Scientist: The target is the tRNA threonylcarbamoyladenosine biosynthesis protein TsaE, from Gammaproteobacteria.

Its sequence is: MQKVSFKIEGEAKTVKLGALLSKLCVPLCKELKRSILINLEGDLGAGKTTFSKGFIRACGYDDLVRSPTYTLVEPYEFSDFSVYHFDLYRLVDPEELEYMGIRDYFEKTSVCLIEWPDKAEGLIPEADVIVHFIYSEQKRDVVIESKLLEQSSLEQISEQINK

The starting minibinder is: PMTAEERRAEFRRVAQRILDNLKRGGGGNSHKAARLLNYMHLRFSEANYREFLEIVREAKAAQ

Backbone model:
Amino acid sequence: MQKVSFKIEGEAKTVKLGALLSKLCVPLCKELKRSILINLEGDLGAGKTTFSKGFIRACGYDDLVRSPTYTLVEPYEFSDFSVYHFDLYRLVDPEELEYMGIRDYFEKTSVCLIEWPDKAEGLIPEADVIVHFIYSEQKRDVVIESKLLEQSSLEQISEQINK
Amino acid sequence: PMTAEERRAEFRRVAQRILDNLKRGGGGNSHKAARLLNYMHLRFSEANYREFLEIVREAKAAQ
């Protein structure tokens, strides 16, 4: 398990973090020809949705990025990959994951951004990347864990994020 | 206003639509199923939505 920790402050840095992660994960999902699952962990307002908007916009999406809180999932289709943004906050029963056809999203060349992954109660695959947002004293402690990303790539994010 | 019997009949119809989309498969059909599920969640109280989920479960088991 590779891991990096750093602090960020403000919405702009959270957006930039999303963009930096997209530059690692999108080429990787295309190279591996499979889905990459990114769990976004943190309390309400900790930066999960802001990160996701930064991620999606960095892929070249130039329209309004809608929050999936009320739709469970928002798809973003590109020519040779997709991004699927999930928000499981409103999930009433994990069995709903079957009724929304969630396995079909995981079978694509894609990156899945999953807010509130604990709501799935273990019915989704283990994440390839976990991003923890810990809001503290008007800043955010960020921890990124991955078995998929190399330590040098994670450290490069840490070096670039505050420049 | 919808009676309880009318509501349950609608629940069975939407449950079948969800299951039909899932049987066809693919990203577009799964997105349609997800949209139907969410529509029911937003339209009804939590109690009625939980009843809807029971009806989906029963319909799936009958297949």

Colleague: The structures and effects we discuss all come from a structure prediction model, so real binding may differ.

Scientist: What does R57->D do in the binder's third helix?

Colleague: It is predicted to be very harmful. R57 forms salt bridges with the target's D93 and E95, whereas with aspartate the binder cannot be placed reliably. The likely cause is that a negative charge now faces two acidic residues.

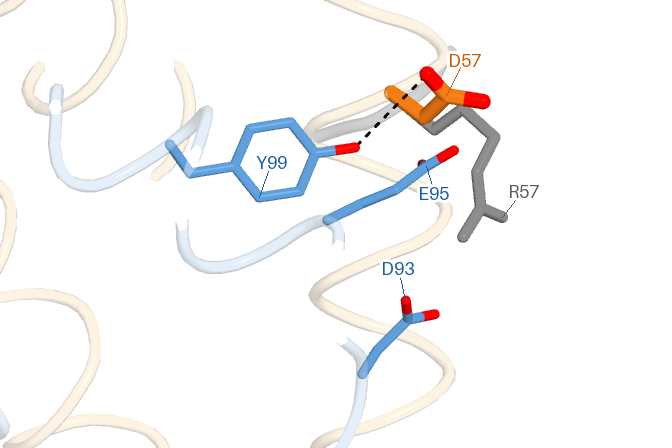
R57->D, with the old side chain in gray, the new one in orange and target residues D93, E95 and Y99 in blue. The close-ups each come from a single predicted structure, whose polar contacts are dashed; only those that persist from model to model count as bonds in the text.

Scientist: And an uncharged residue there, R57->T?

Colleague: That is also a large predicted loss against the starting design. Threonine makes a hydrogen bond to the target's Y99 but gives up the salt bridges to D93 and E95. This suggests that avoiding repulsion is not enough, and that arginine's charge and reach matter.

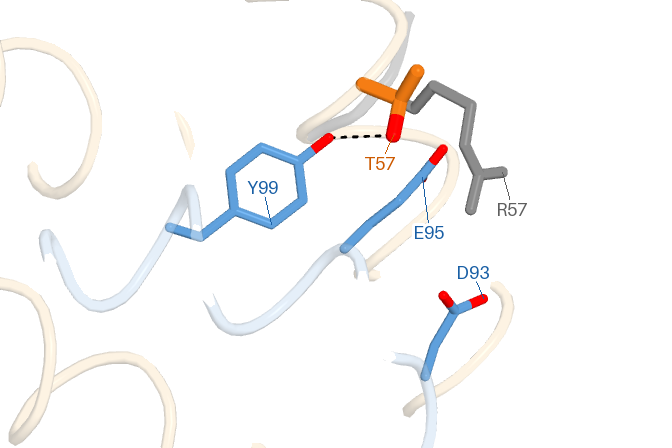
R57->T beside target residues D93, E95 and Y99.

Scientist: How does N38->F fare in the second helix?

Colleague: The prediction is a large loss. Asparagine hydrogen-bonds to the backbone of the target's Y70 and rests against T71. Phenylalanine touches both but cannot make that bond, and the binder's H41 loses contact with the target's R90. A bulky ring seems a poor substitute for a small polar group here.

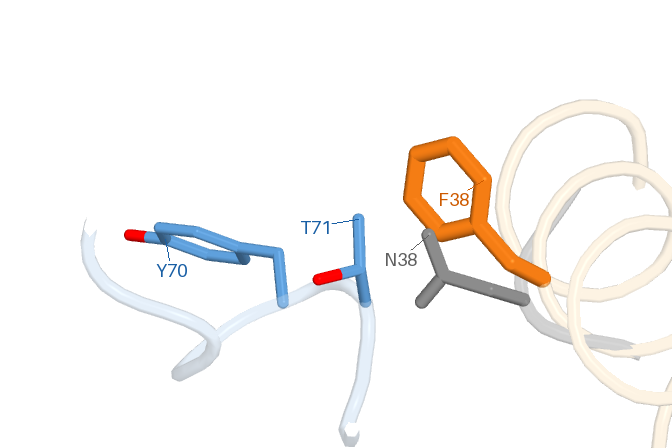
N38->F with target residues Y70 and T71.

Scientist: What about L53->A in the third helix?

Colleague: It is predicted to be strongly harmful. Leucine lies against the target's E96 and Y99, and the alanine design has no dependable bound position. A methyl group probably leaves too much of that space empty.

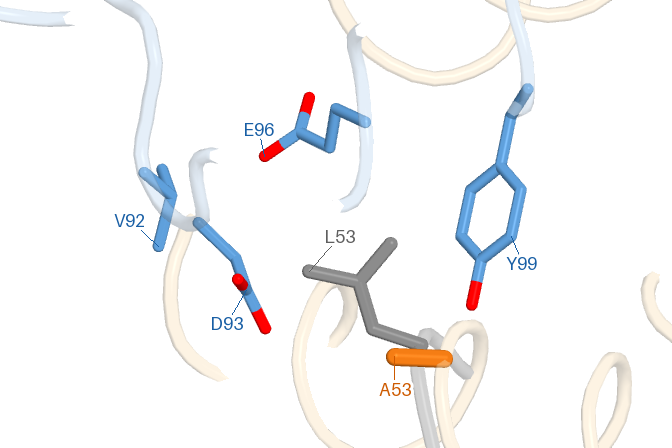
L53->A near target residues V92, D93, E96 and Y99.

Scientist: And G26->Y, in the loop before the second helix?

Colleague: That is predicted to be harmless, with no real gain. Glycine only grazes the target's D104, and tyrosine finds no consistent partner, so the ring appears to add nothing. The starting sequence remains the working design.

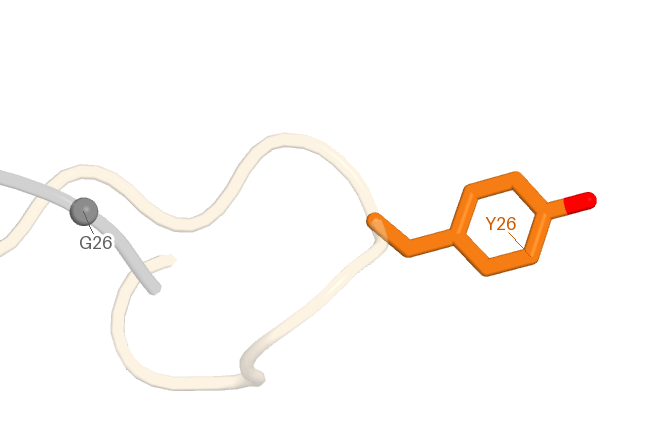
G26->Y, with the old binder laid onto the new pose and no target residue near enough to be drawn.

Scientist: What happens with L37->I in the second helix?

Colleague: It brings a large predicted loss. Leucine contacts the target's E96 and Y99, while isoleucine keeps only Y99. The two are the same size, but isoleucine branches closer to the backbone, which may spoil the fit and suit the helix less well.

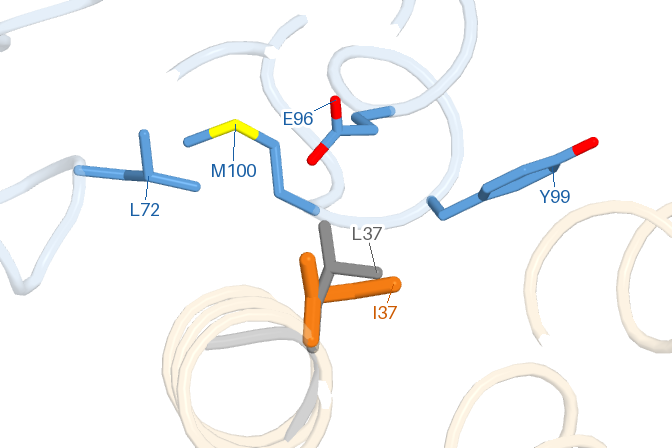
L37->I among target residues L72, E96, Y99 and M100.

Scientist: And H31->L, earlier in that helix?

Colleague: This is predicted to be very helpful, and it enters the working design. Like histidine, leucine sits against the target's P75 and hydrogen-bonds through its own backbone to Y105. The new contacts come from the binder's R35, which gains hydrogen bonds to the target backbone at T71 and V73 and a salt bridge with E74. Leucine may suit the nonpolar proline ring better and settle the helix so that R35 can engage.

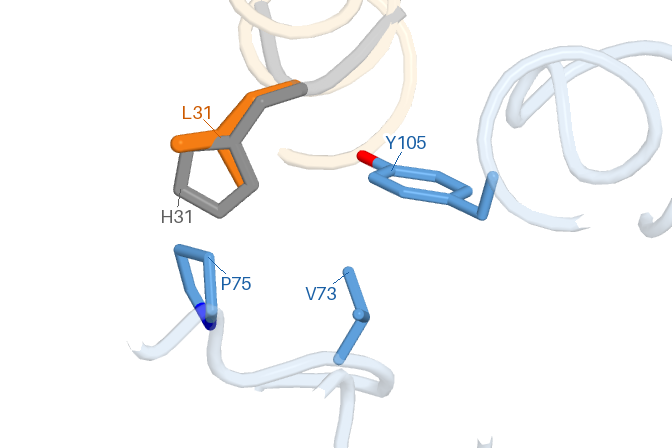
H31->L with target residues V73, P75 and Y105.

Scientist: With L31 in place, what does N38->D do?

Colleague: It gives a predicted gain and is carried forward too. Aspartate stays against the target's T71, trades the hydrogen bond to the Y70 backbone for one to the L72 backbone, and adds a salt bridge with R90. Adding a complementary charge without extra bulk is the likely benefit. Nearby, the binder's L37 shifts from the target's E96 to M100, and the binder's R35 loses its bond to T71.

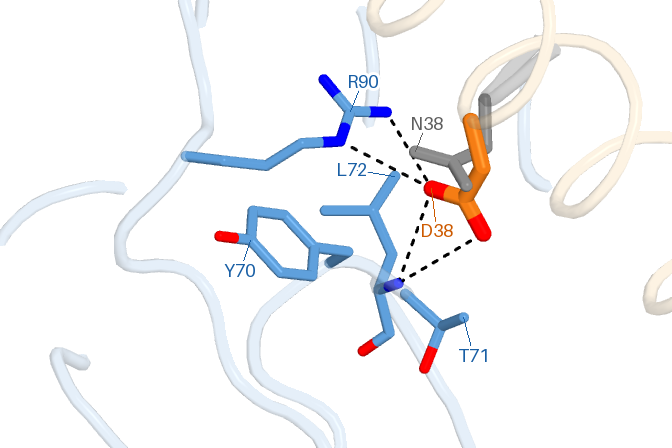
N38->D with target residues Y70, T71, L72 and R90.

Scientist: How about A34->M, one helical turn away?

Colleague: A large loss is predicted. Alanine touches the target's M100, and methionine reaches T71 and V73 as well. However, the binder's R35 loses its links to the target's V73 and E74, and the binder's L37 moves from M100 back to E96. The longer side chain seems to crowd the interface, making contacts at its neighbors' expense.

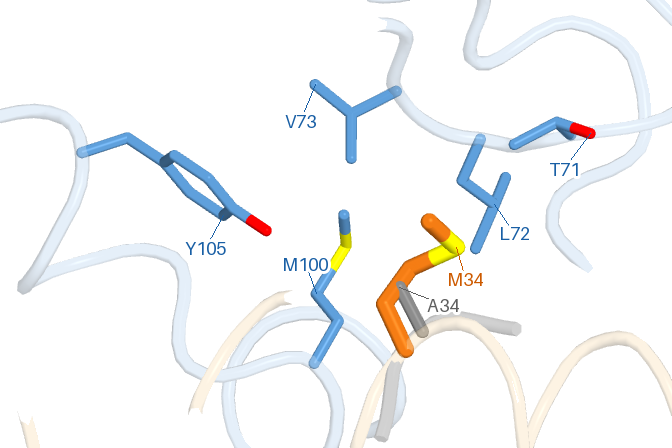
A34->M among target residues T71, L72, V73, M100 and Y105.

Scientist: What does L22->F do in the first helix?

Colleague: It is predicted to be harmful. Phenylalanine keeps leucine's contact with the target's Y99 and adds E98, while the binder's L37 and H41 pick up the target's E96 and Y70, respectively. These contacts don't explain the loss. The working design keeps leucine.

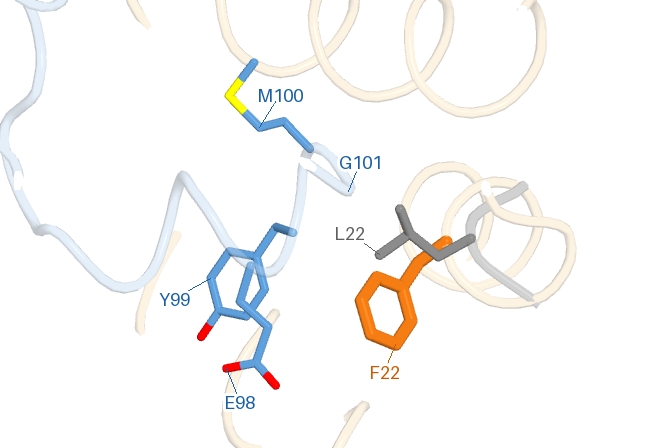
L22->F near target residues E98, Y99, M100 and G101.

Scientist: And R57->Y in the third helix?

Colleague: That comes out as a large predicted loss. In the working design, arginine still pairs with the target's D93 and E95, and with tyrosine the binder's placement becomes uncertain. Tyrosine is large but uncharged, so size alone apparently cannot stand in for arginine.

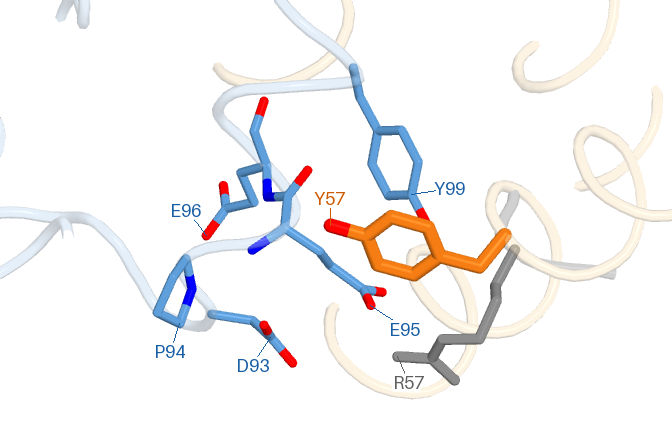
R57->Y laid onto the earlier design's pose, with target residues D93, P94, E95, E96 and Y99.

Scientist: What about K60->R, near the end of that helix?

Colleague: It is predicted to be neutral, so lysine stays. Arginine preserves the salt bridge with the target's E98, though not lysine's packing against it, and the binder's H41 gains contact with the target's Y70. Either positive side chain seems to serve.

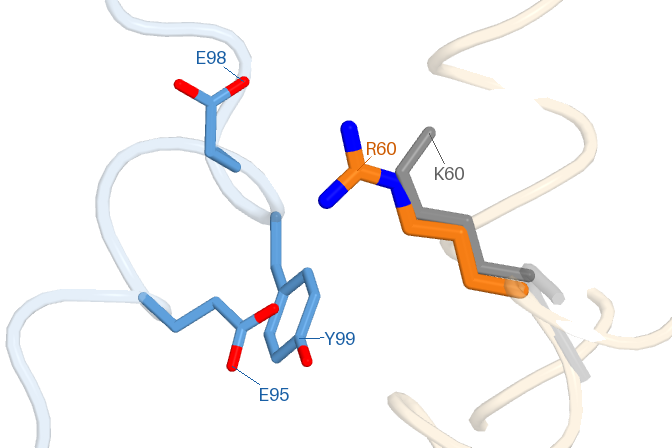
K60->R beside target residues E95, E98 and Y99.

Scientist: Back in the second helix, how does D38->Y fare?

Colleague: It is predicted to be very harmful. Tyrosine lies against the target's Y70 and T71 but forfeits the hydrogen bond to the L72 backbone and the salt bridge with R90. The binder's H41 also parts from R90, as it did with phenylalanine at 38. Both results suggest that aromatic packing cannot replace the polar contacts here.

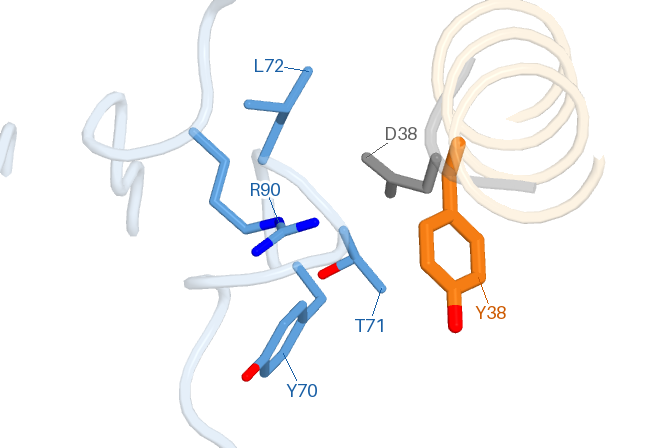
D38->Y with target residues Y70, T71, L72 and R90.

Scientist: What does the charge reversal R50->D do in the third helix?

Colleague: There is no predicted gain or loss to speak of. Arginine rests on the target's V92, and aspartate only brushes it. Unlike R57, this arginine has no salt bridge to the target, which may be why its charge matters so little.

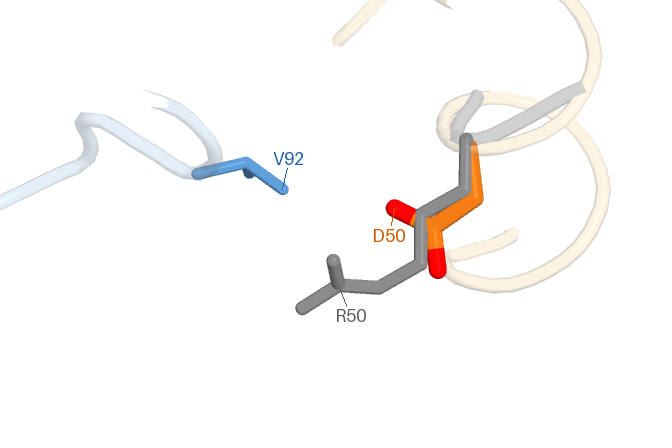
R50->D beside target residue V92.

Scientist: And a nonpolar residue there, R50->L?

Colleague: That mutation is predicted to be harmless but no help. Leucine takes over the contact with the target's V92, while the binder's L53 loses its own contact with that valine. The position looks tolerant, and the working design keeps R50.

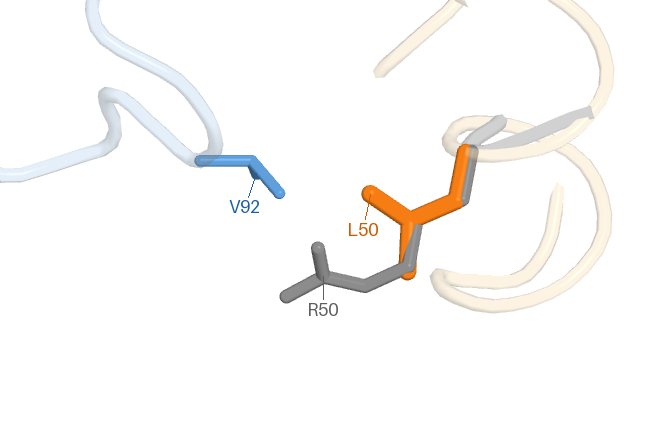
R50->L beside target residue V92.

Scientist: What about G27->V, at the start of the second helix?

Colleague: It is a predicted gain and joins the working design. Glycine hardly reaches the target's Y105 and K108, whereas valine nestles against both and against D104. The binder's S30 also gains a hydrogen bond to the backbone of the target's G101, and the binder's H41 meets the target's Y70. Valine probably fills space that glycine leaves open, and it may make this end of the helix less flexible.

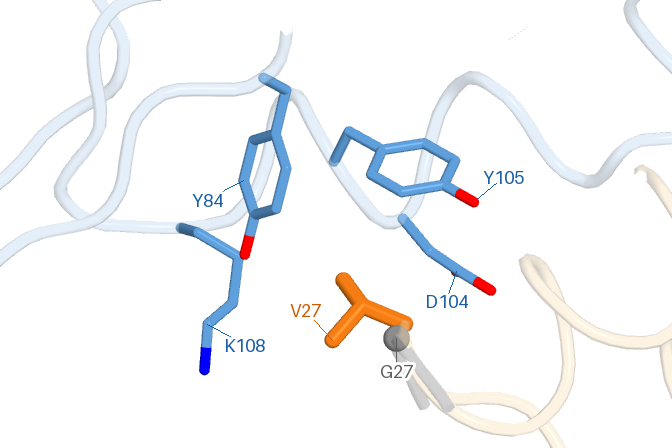
G27->V with target residues Y84, D104, Y105 and K108.

Scientist: Which design comes out best overall?

Colleague: The one carrying H31->L, N38->D and G27->V. It is a large predicted gain over the start, and its interface is modelled with confidence.

Its sequence is: PMTAEERRAEFRRVAQRILDNLKRGGVGNSLKAARLLDYMHLRFSEANYREFLEIVREAKAAQ

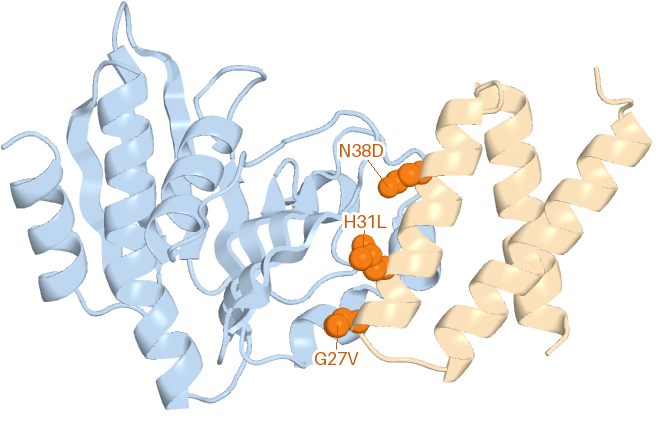
The whole final complex, with the target in pale blue, the binder in pale orange and the changed side chains V27, L31 and D38 as orange spheres.

Scientist: So what does this target want from a binder?

Colleague: The predictions favor a nonpolar center with matched charges around it. The binder's I18, L22, L37, L53 and V56 gather around the target's Y99, with leucine preferred over the alternative tried at each of 22, 37 and 53. Along the second helix, they favor valine at 27 against the target's D104, Y105 and K108, leucine at 31 against P75, and a small alanine at 34 against M100.

Among the charges, they favor arginine at 57 for the target's D93 and E95, and aspartate at 38 for its R90 and the L72 backbone. The binder's S30, R35, H41 and Y49 add polar contacts, though no mutation tests them directly. Binder positions 26, 50 and 60 tolerate the mutations tried.

The predictions argue against taking the positive charge from 57, shrinking 53, branching near the backbone at 37, lengthening 34, or placing aromatic rings at 22 or 38. Extra contact is not enough by itself, especially when it costs a hydrogen bond or salt bridge nearby.